The target was a prophage protein from Lactococcus.

Target sequence: MGRQELLEYLLREIEKCGFEIFAVDILPIPAAVNVDKKLMIYNFKEASPFEIAHELIHILNKDNHRGEYFDAINPQEVRANHEALLLLWEIFEANGGTYEYFNVFVDTTDAPFELAYSIISKEYSEMHDYIVDYISYFNVLESVNIYTRIAS

Starting minibinder, 74 residues: IEAVVMIIKLLGGRSRGNVLFMLRYLAREVNDPEVIDILRKYIAIAEKSDDMDKVVSDAYDEMVALQDKQEREQ

Structure prediction before any mutation:
Amino acid sequence: MGRQELLEYLLREIEKCGFEIFAVDILPIPAAVNVDKKLMIYNFKEASPFEIAHELIHILNKDNHRGEYFDAINPQEVRANHEALLLLWEIFEANGGTYEYFNVFVDTTDAPFELAYSIISKEYSEMHDYIVDYISYFNVLESVNIYTRIAS
Amino acid sequence: IEAVVMIIKLLGGRSRGNVLFMLRYLAREVNDPEVIDILRKYIAIAEKSDDMDKVVSDAYDEMVALQDKQEREQ
Repeated sequence: MGRQELLEYLLREIEKCGFEIFAVDILPIPAAVNVDKKLMIYNFKEASPFEIAHELIHILNKDNHRGEYFDAINPQEVRANHEALLLLWEIFEANGGTYEYFNVFVDTTDAPFELAYSIISKEYSEMHDYIVDYISYFNVLESVNIYTRIAS
Repeated sequence: IEAVVMIIKLLGGRSRGNVLFMLRYLAREVNDPEVIDILRKYIAIAEKSDDMDKVVSDAYDEMVALQDKQEREQ
């Protein structure tokens, strides 16, 4: 899935939530949402798929406490960044993406590299450990169907 | 002017700081003197008001009225 297709997918998901969307070129930030007004505005020259996914997460979580000034350490903003990366990674995998193509993921989404690396590499490590533990349990019980659920 | 109307609508529920930041940004970037006059009016009101939701609502209504006026004069 290319960058433009990903943008259009995310915007369509926002519309499904009942939001009106306006593309503008005079916004000083890449995107903004007002959950109470069901309104989303983005700068079509500057907004990335990561920034659109960030706003989609606010919509899905119904984050109504916007307007505080610094958002880098605000728990809602930190959570939104984390969940946006997980959402985008899930879409990437659904389209045939693997960790071997991590740089393509970052380039396509414009996600912050260090944040994406820390979150996605941890996700892969946890997936590996889960499969190993579950296989060990099933080998004791002589049942091994867990691979089918995880692999699909 | 449509973009300005929608950006003002976006400001509902936001703090004085966010409202002023956005209105001041728009006043610098927009070229229409009638739009700028409305923006400067509401910047001054927002600096002193205790009710940002009223400021935003009134600014929105006045900007929509200007939009309607300009469309009729086309």

Every structure and binding effect described here was predicted by computation, not measured.

The first variant, A3->Y/Y25->F, was worth a look because it impaired predicted binding relative to the starting design, the initial reference. A3, in the binder's first helix, had rested against the target's V24 and I26, and Y25, in its second, against the target's I26, L27 and P28. The variant could not be placed reliably. Tyrosine may have crowded the alanine's spot, but either replacement could have been responsible.

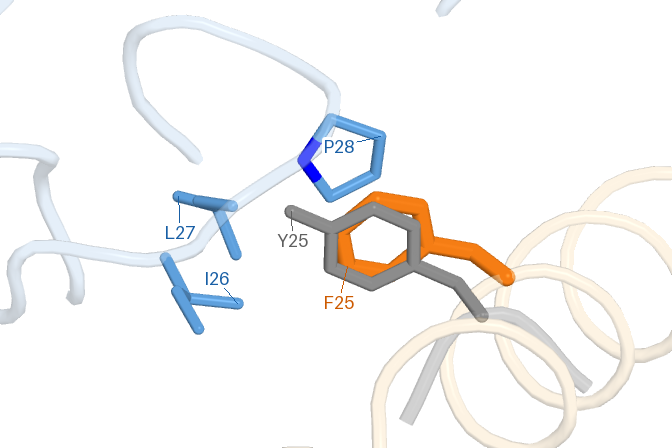
Y25->F beside the target's I26, L27 and P28, with the old side chain gray, the new one orange and target residues blue. Dashes in these pictures mark polar contacts in a single prediction; the discussion ignores those that don't recur across predictions.

The I7->R variant was one to drop, with far worse predicted binding. In the first helix, I7 had nestled against the target's I26 and L27, and with arginine no dependable binding arrangement emerged. These hydrocarbon side chains offer nothing to stabilize a positive charge, which probably explained the loss.

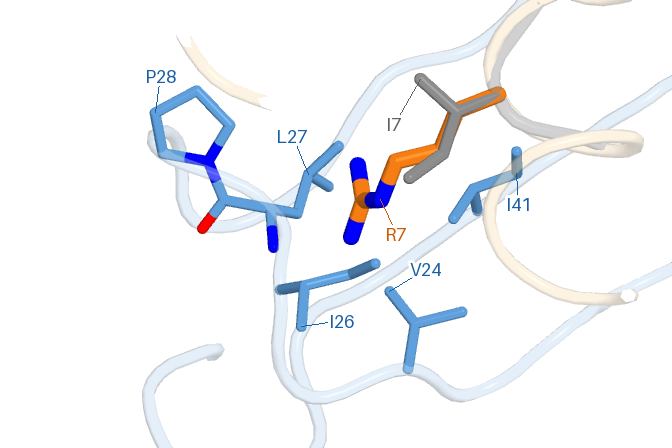
I7->R laid onto the reference's pose, near the target's V24, I26, L27, P28 and I41.

Predicted binding after G13->K/F21->R deteriorated. The binder's loop residue G13 had only grazed the target's R66, while F21 in the second helix had lain against the target's P28. The new contacts were uncertain. Lysine near an arginine could have been unfavorable, as could trading an aromatic ring on proline for a charged chain.

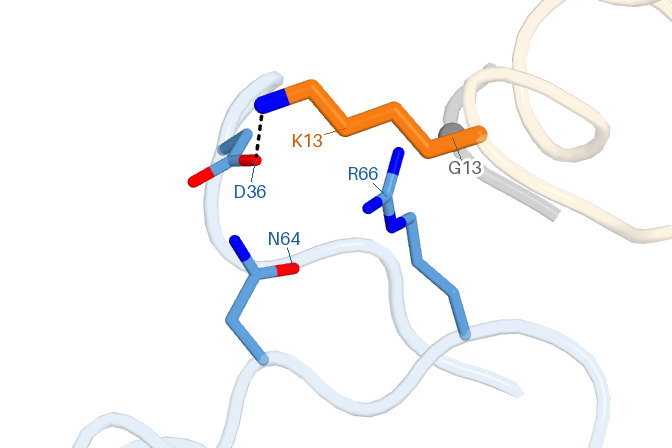
G13->K with the target's D36, N64 and R66.

S15->Q/Y25->M deserved a look because it left predicted binding about the same. Loop residue S15 had brushed the target's G67, whereas Q15 leaned on its E68. M25 kept the target's P28 but gave up I26 and L27. Elsewhere, the binder's G17 gained a backbone hydrogen bond to the target's E68 and F21 reached the target's I29, while the binder's L10 stopped packing against the target's N34 and L39. Gains and losses may have cancelled, and the reference stayed unchanged.

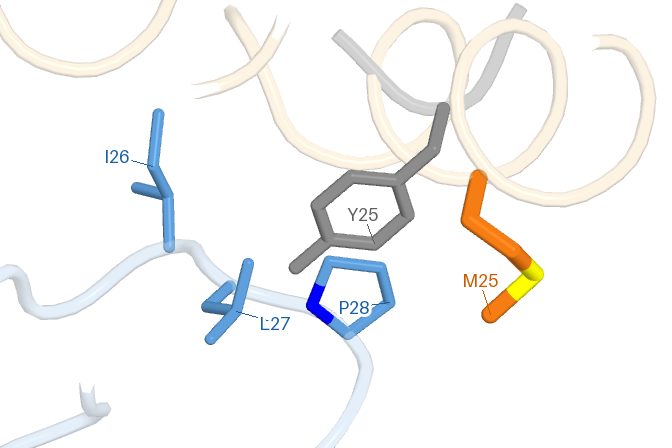
Y25->M beside the target's I26, L27 and P28.

The L10->A variant was dropped, as it was predicted to bind worse. From the first helix, L10 had reached across the target's strand residues A32, V33, N34, L39 and I41, with a backbone hydrogen bond to N34. The variant's position was unresolved. Alanine can offer the same backbone bond, so the likely cost was the leucine's nonpolar bulk.

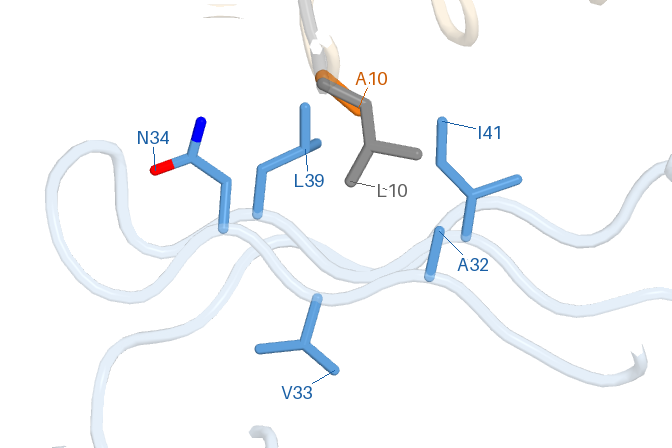
L10->A among the target's A32, V33, N34, L39 and I41.

After G12->P/F21->Y, modelled binding deteriorated sharply, and no trustworthy complex formed. The binder's G12 had made a backbone hydrogen bond to the target's N34, and F21 had covered the target's P28. Proline restricts the backbone and lacks an amide hydrogen, so it may have disrupted the loop, although this pair alone could not assign blame.

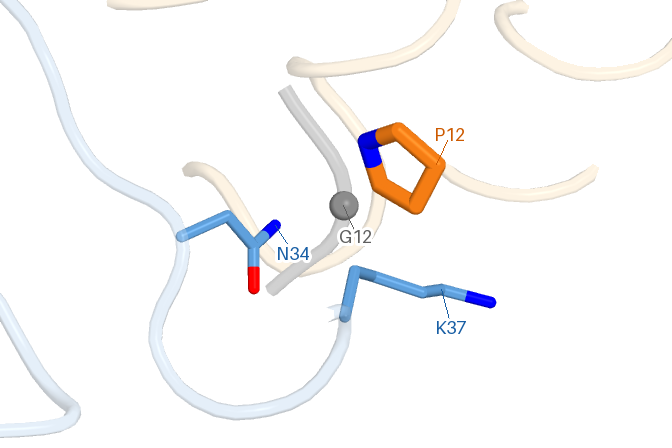
G12->P next to the target's N34 and K37.

L10->R merited attention because it severely impaired predicted binding. Where leucine had fitted against the target's A32, V33, L39 and I41, arginine had no reliable contacts. The result was worse than with alanine, suggesting that a large charged group on this mostly nonpolar patch cost more than leaving it underfilled.

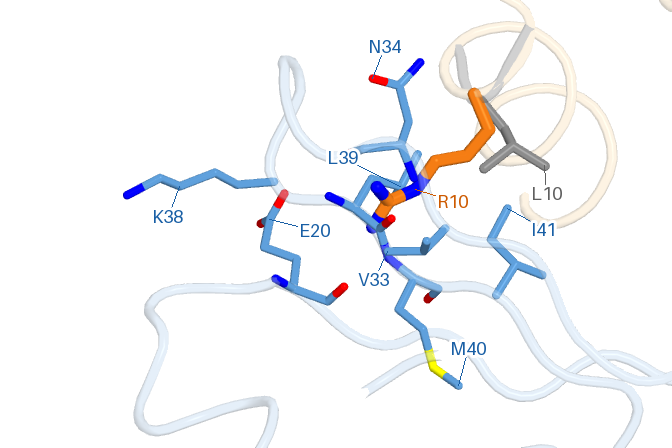
L10->R laid onto the reference's pose, with target residues including V33, N34, L39 and I41.

The F21->Y variant brought no real gain or loss in predicted binding and was not kept. The ring still lay on the target's P28 and now also met its F70, without evident benefit. Since tyrosine was tolerated alone, proline at binder position 12 became the likely culprit in the earlier pair.

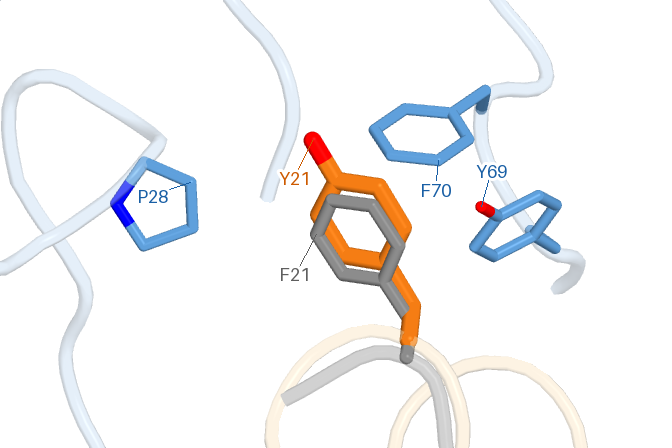
F21->Y with the target's P28, Y69 and F70.

Computed binding after Y25->I fell steeply. Tyrosine had spanned the target's I26, L27 and P28, but the isoleucine variant found no convincing placement. Methionine had been tolerated here alongside S15->Q, so a ring did not seem essential. Isoleucine, shorter and branched near the backbone, perhaps had the wrong shape to reach this target loop.

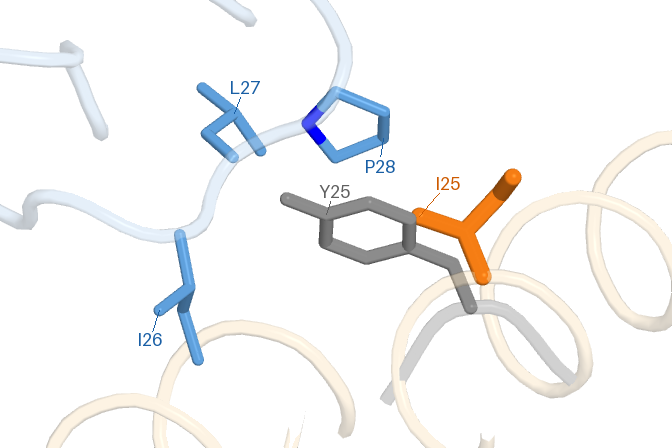
Y25->I beside the target's I26, L27 and P28.

L11->F/N18->H was notable because it greatly weakened predicted binding. L11, in the first helix, had only skimmed the target's N34, and N18, in the second, had hydrogen-bonded to the backbone of the target's G67. The variant's geometry was too uncertain to read. Either new ring could have caused crowding, or histidine could have missed that bond.

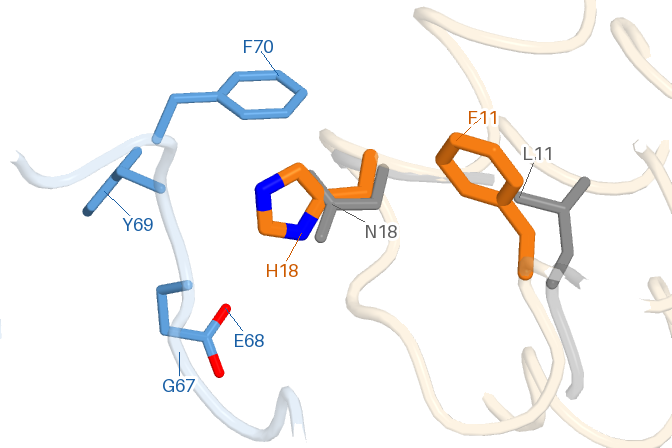
L11->F/N18->H with the target's G67, E68, Y69 and F70.

The L26->F variant was a discard, expected to bind worse. L26 had touched the target's I26 from the second helix, and with phenylalanine the binder had no well-defined position. Both side chains are hydrophobic, so size or shape was the more plausible problem.

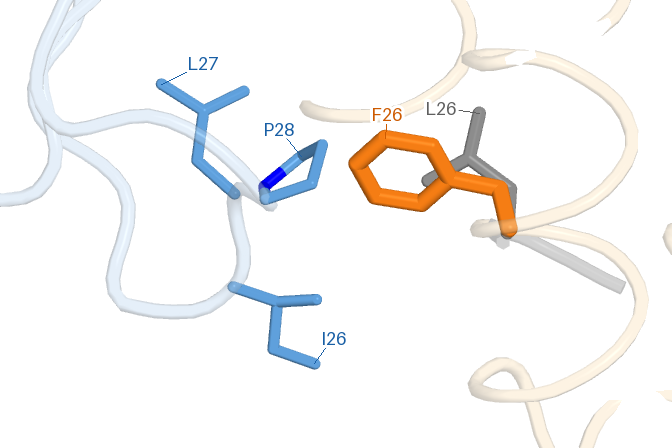
L26->F near the target's I26, L27 and P28.

Predicted binding after N18->D improved, and this variant became the reference. Asparagine's hydrogen bond to the backbone of the target's G67 gave way to one between aspartate and the backbone of the target's Y69, along with packing against its E68. A carboxylate is a good acceptor for a backbone amide, which may have outweighed the negative charge on E68 nearby.

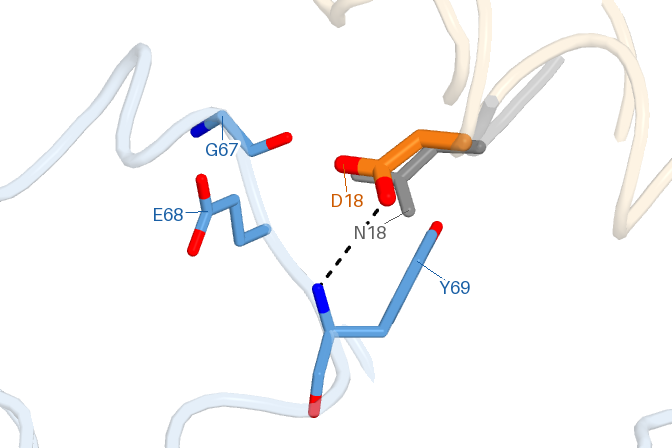
N18->D beside the target's G67, E68 and Y69.

K9->I/M22->Q was worth examining because it left predicted binding far below the new reference. In the starting design, the binder's K9 had leaned on the target's L39, and M22, in the second helix, on the target's L27 and P28. No reliable fit emerged for the variant. A polar amide may have suited that nonpolar loop poorly, or isoleucine may have lacked lysine's reach.

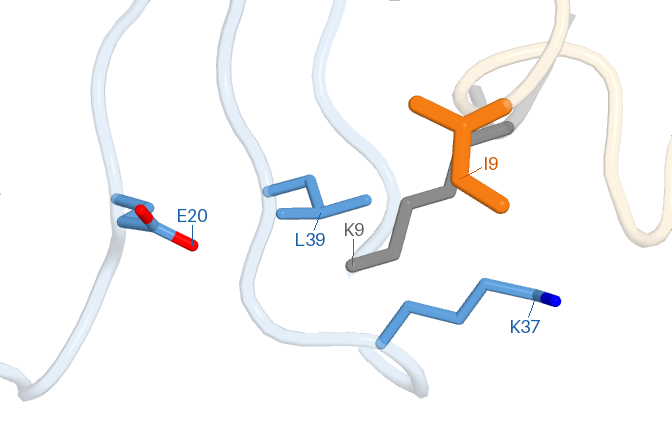
K9->I with the target's E20, K37 and L39.

The M6->Q/M22->V variant was a keeper, predicted to bind better, and became the reference. In the first helix, M6 had contacted the target's F22 and L39, while Q6 kept only F22. V22 just grazed the target's P28, where methionine had covered L27 and P28. The binder's I7 also gained the target's I41. The helices may have settled differently, but the contacts did not clearly explain the gain or single out either replacement.

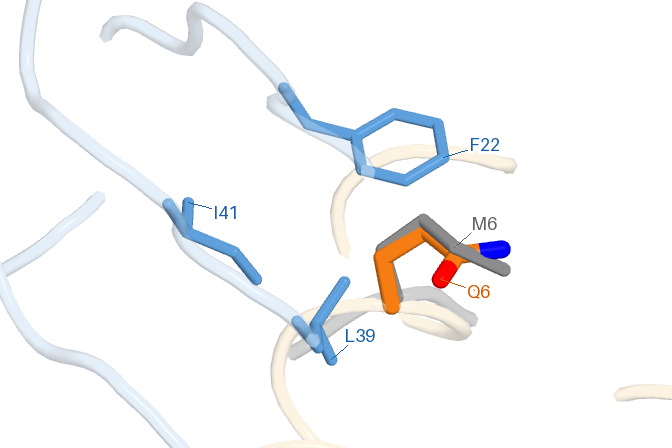
M6->Q near the target's F22, L39 and I41.

With E2->K/L10->I, modelled binding deteriorated. In the first helix, E2 had brushed the target's F22, and K2 made no lasting contact. I10 retained the target's V33 and I41 and the backbone bond to N34, but traded packing on A32 and N34 for L39 and M40. The binder's K9 also lost the target's K37. Leucine's shape may have fitted better, though the charge reversal could have contributed.

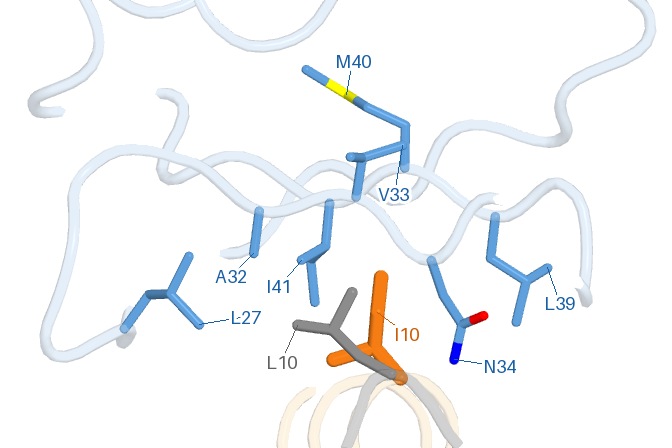
L10->I among target residues including A32, V33, N34, L39, M40 and I41.

L10->E/D18->H deserved a look because it badly impaired predicted binding, leaving no credible arrangement of the complex. L10 had sat on the target's A32, V33, N34 and I41, and D18 had bonded to the backbone of its Y69. Charge at binder position 10 and histidine at 18 had each appeared in earlier large losses, so both were suspects.

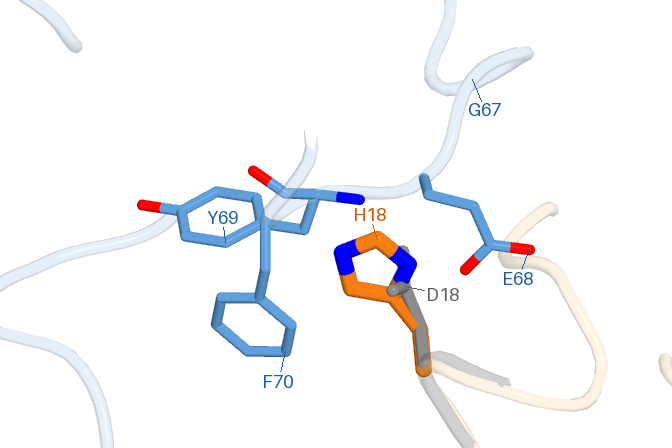
D18->H laid onto the reference's pose, beside the target's G67, E68, Y69 and F70.

The G12->D/R14->Y variant was kept as the next reference, with better predicted binding. Both loop positions preserved their hydrogen bonds, D12 through its backbone to the target's N34 and Y14 to the backbone of the target's V33. D12 added contact with the target's K37, and Y14 with its H65, Y69 and F70. The binder's L10 regained the target's L39, while K9 lost the target's K37. Opposite charges and clustered aromatic rings could both have helped, but their effects were not separated.

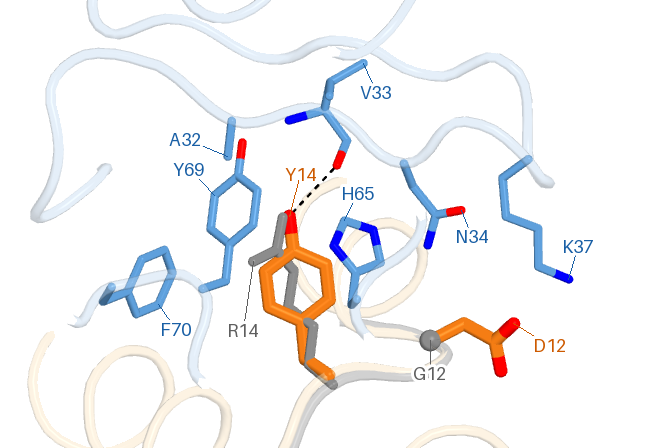
G12->D/R14->Y with target residues including V33, N34, K37, H65, Y69 and F70.

Computed binding after A3->P/G17->N remained comparable, and neither replacement was kept. P3 met the target's V24 and I26 just as alanine had, perhaps because a helix's first turn accommodates proline well. In the second helix, G17 had scarcely reached the target's E68, and N17 made no consistent contact.

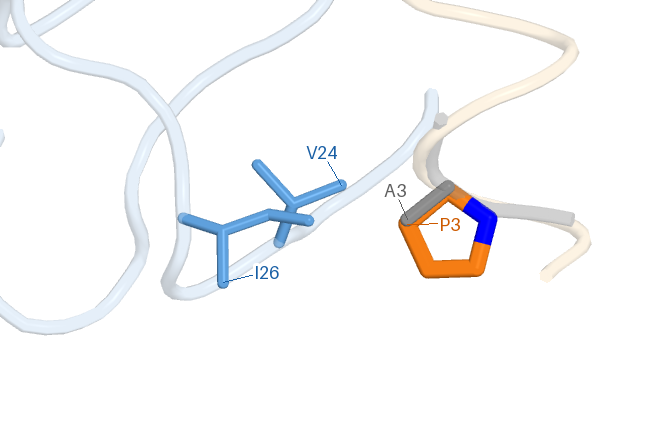
A3->P against the target's V24 and I26.

A59->G was worth a glance because it hardly moved predicted binding, leaving the reference in place. Neither residue at this position in the binder's fourth helix had sustained contact with the target, consistent with the neutral result.

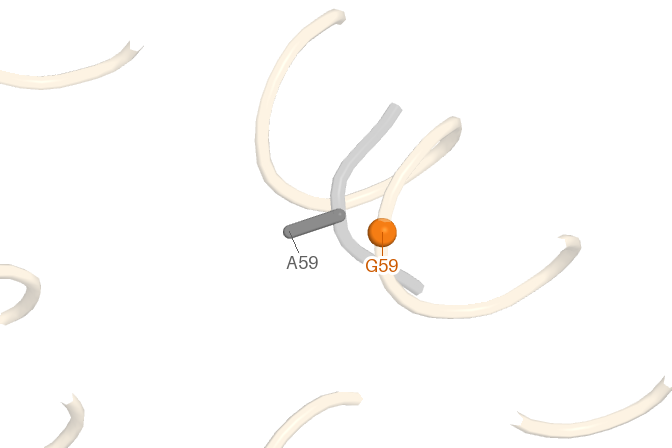
A59->G, with no target residue close enough to be drawn.

The best design overall carried M6->Q/G12->D/R14->Y/N18->D/M22->V. It was predicted to bind far better than the start, with a confidently modelled interface.

Final sequence: IEAVVQIIKLLDGYSRGDVLFVLRYLAREVNDPEVIDILRKYIAIAEKSDDMDKVVSDAYDEMVALQDKQEREQ

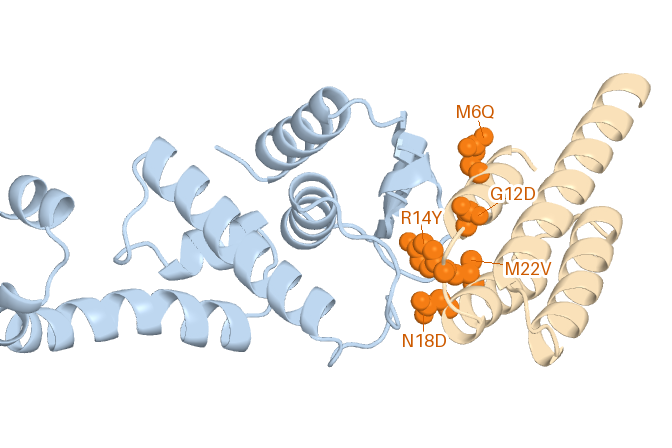
The whole final complex, with the target pale blue, the binder pale orange and side chains that differ from the start as orange spheres.

The predictions favored a binder whose first helix presented well-fitted nonpolar side chains: leucine at 10 on the target's strands around A32, V33, L39 and I41, isoleucine at 7 against its I26, L27 and I41, and a compact residue at 3 beside its V24 and I26. On the second helix, they favored covering the target's I26 to P28 loop with phenylalanine or tyrosine at 21, a long side chain such as tyrosine at 25, and leucine at 26. Glutamine at 6 and valine at 22 were favored as a pair.

Around that core, the predictions rewarded hydrogen bonds involving the backbone. Aspartate at binder position 18, bonded to the target's Y69, was the only replacement to improve predicted binding on its own. Aspartate at 12 and tyrosine at 14 were favored together, keeping the bonds to the target's N34 and V33 while reaching its K37 and the rings of H65, Y69 and F70.

The clearest things to avoid in the binder, by these predictions, were arginine at 7 or 10, alanine at 10, isoleucine at 25 and phenylalanine at 26. Proline at 12, glutamate at 10 and histidine at 18 also looked unfavorable, although they were tested only alongside other replacements.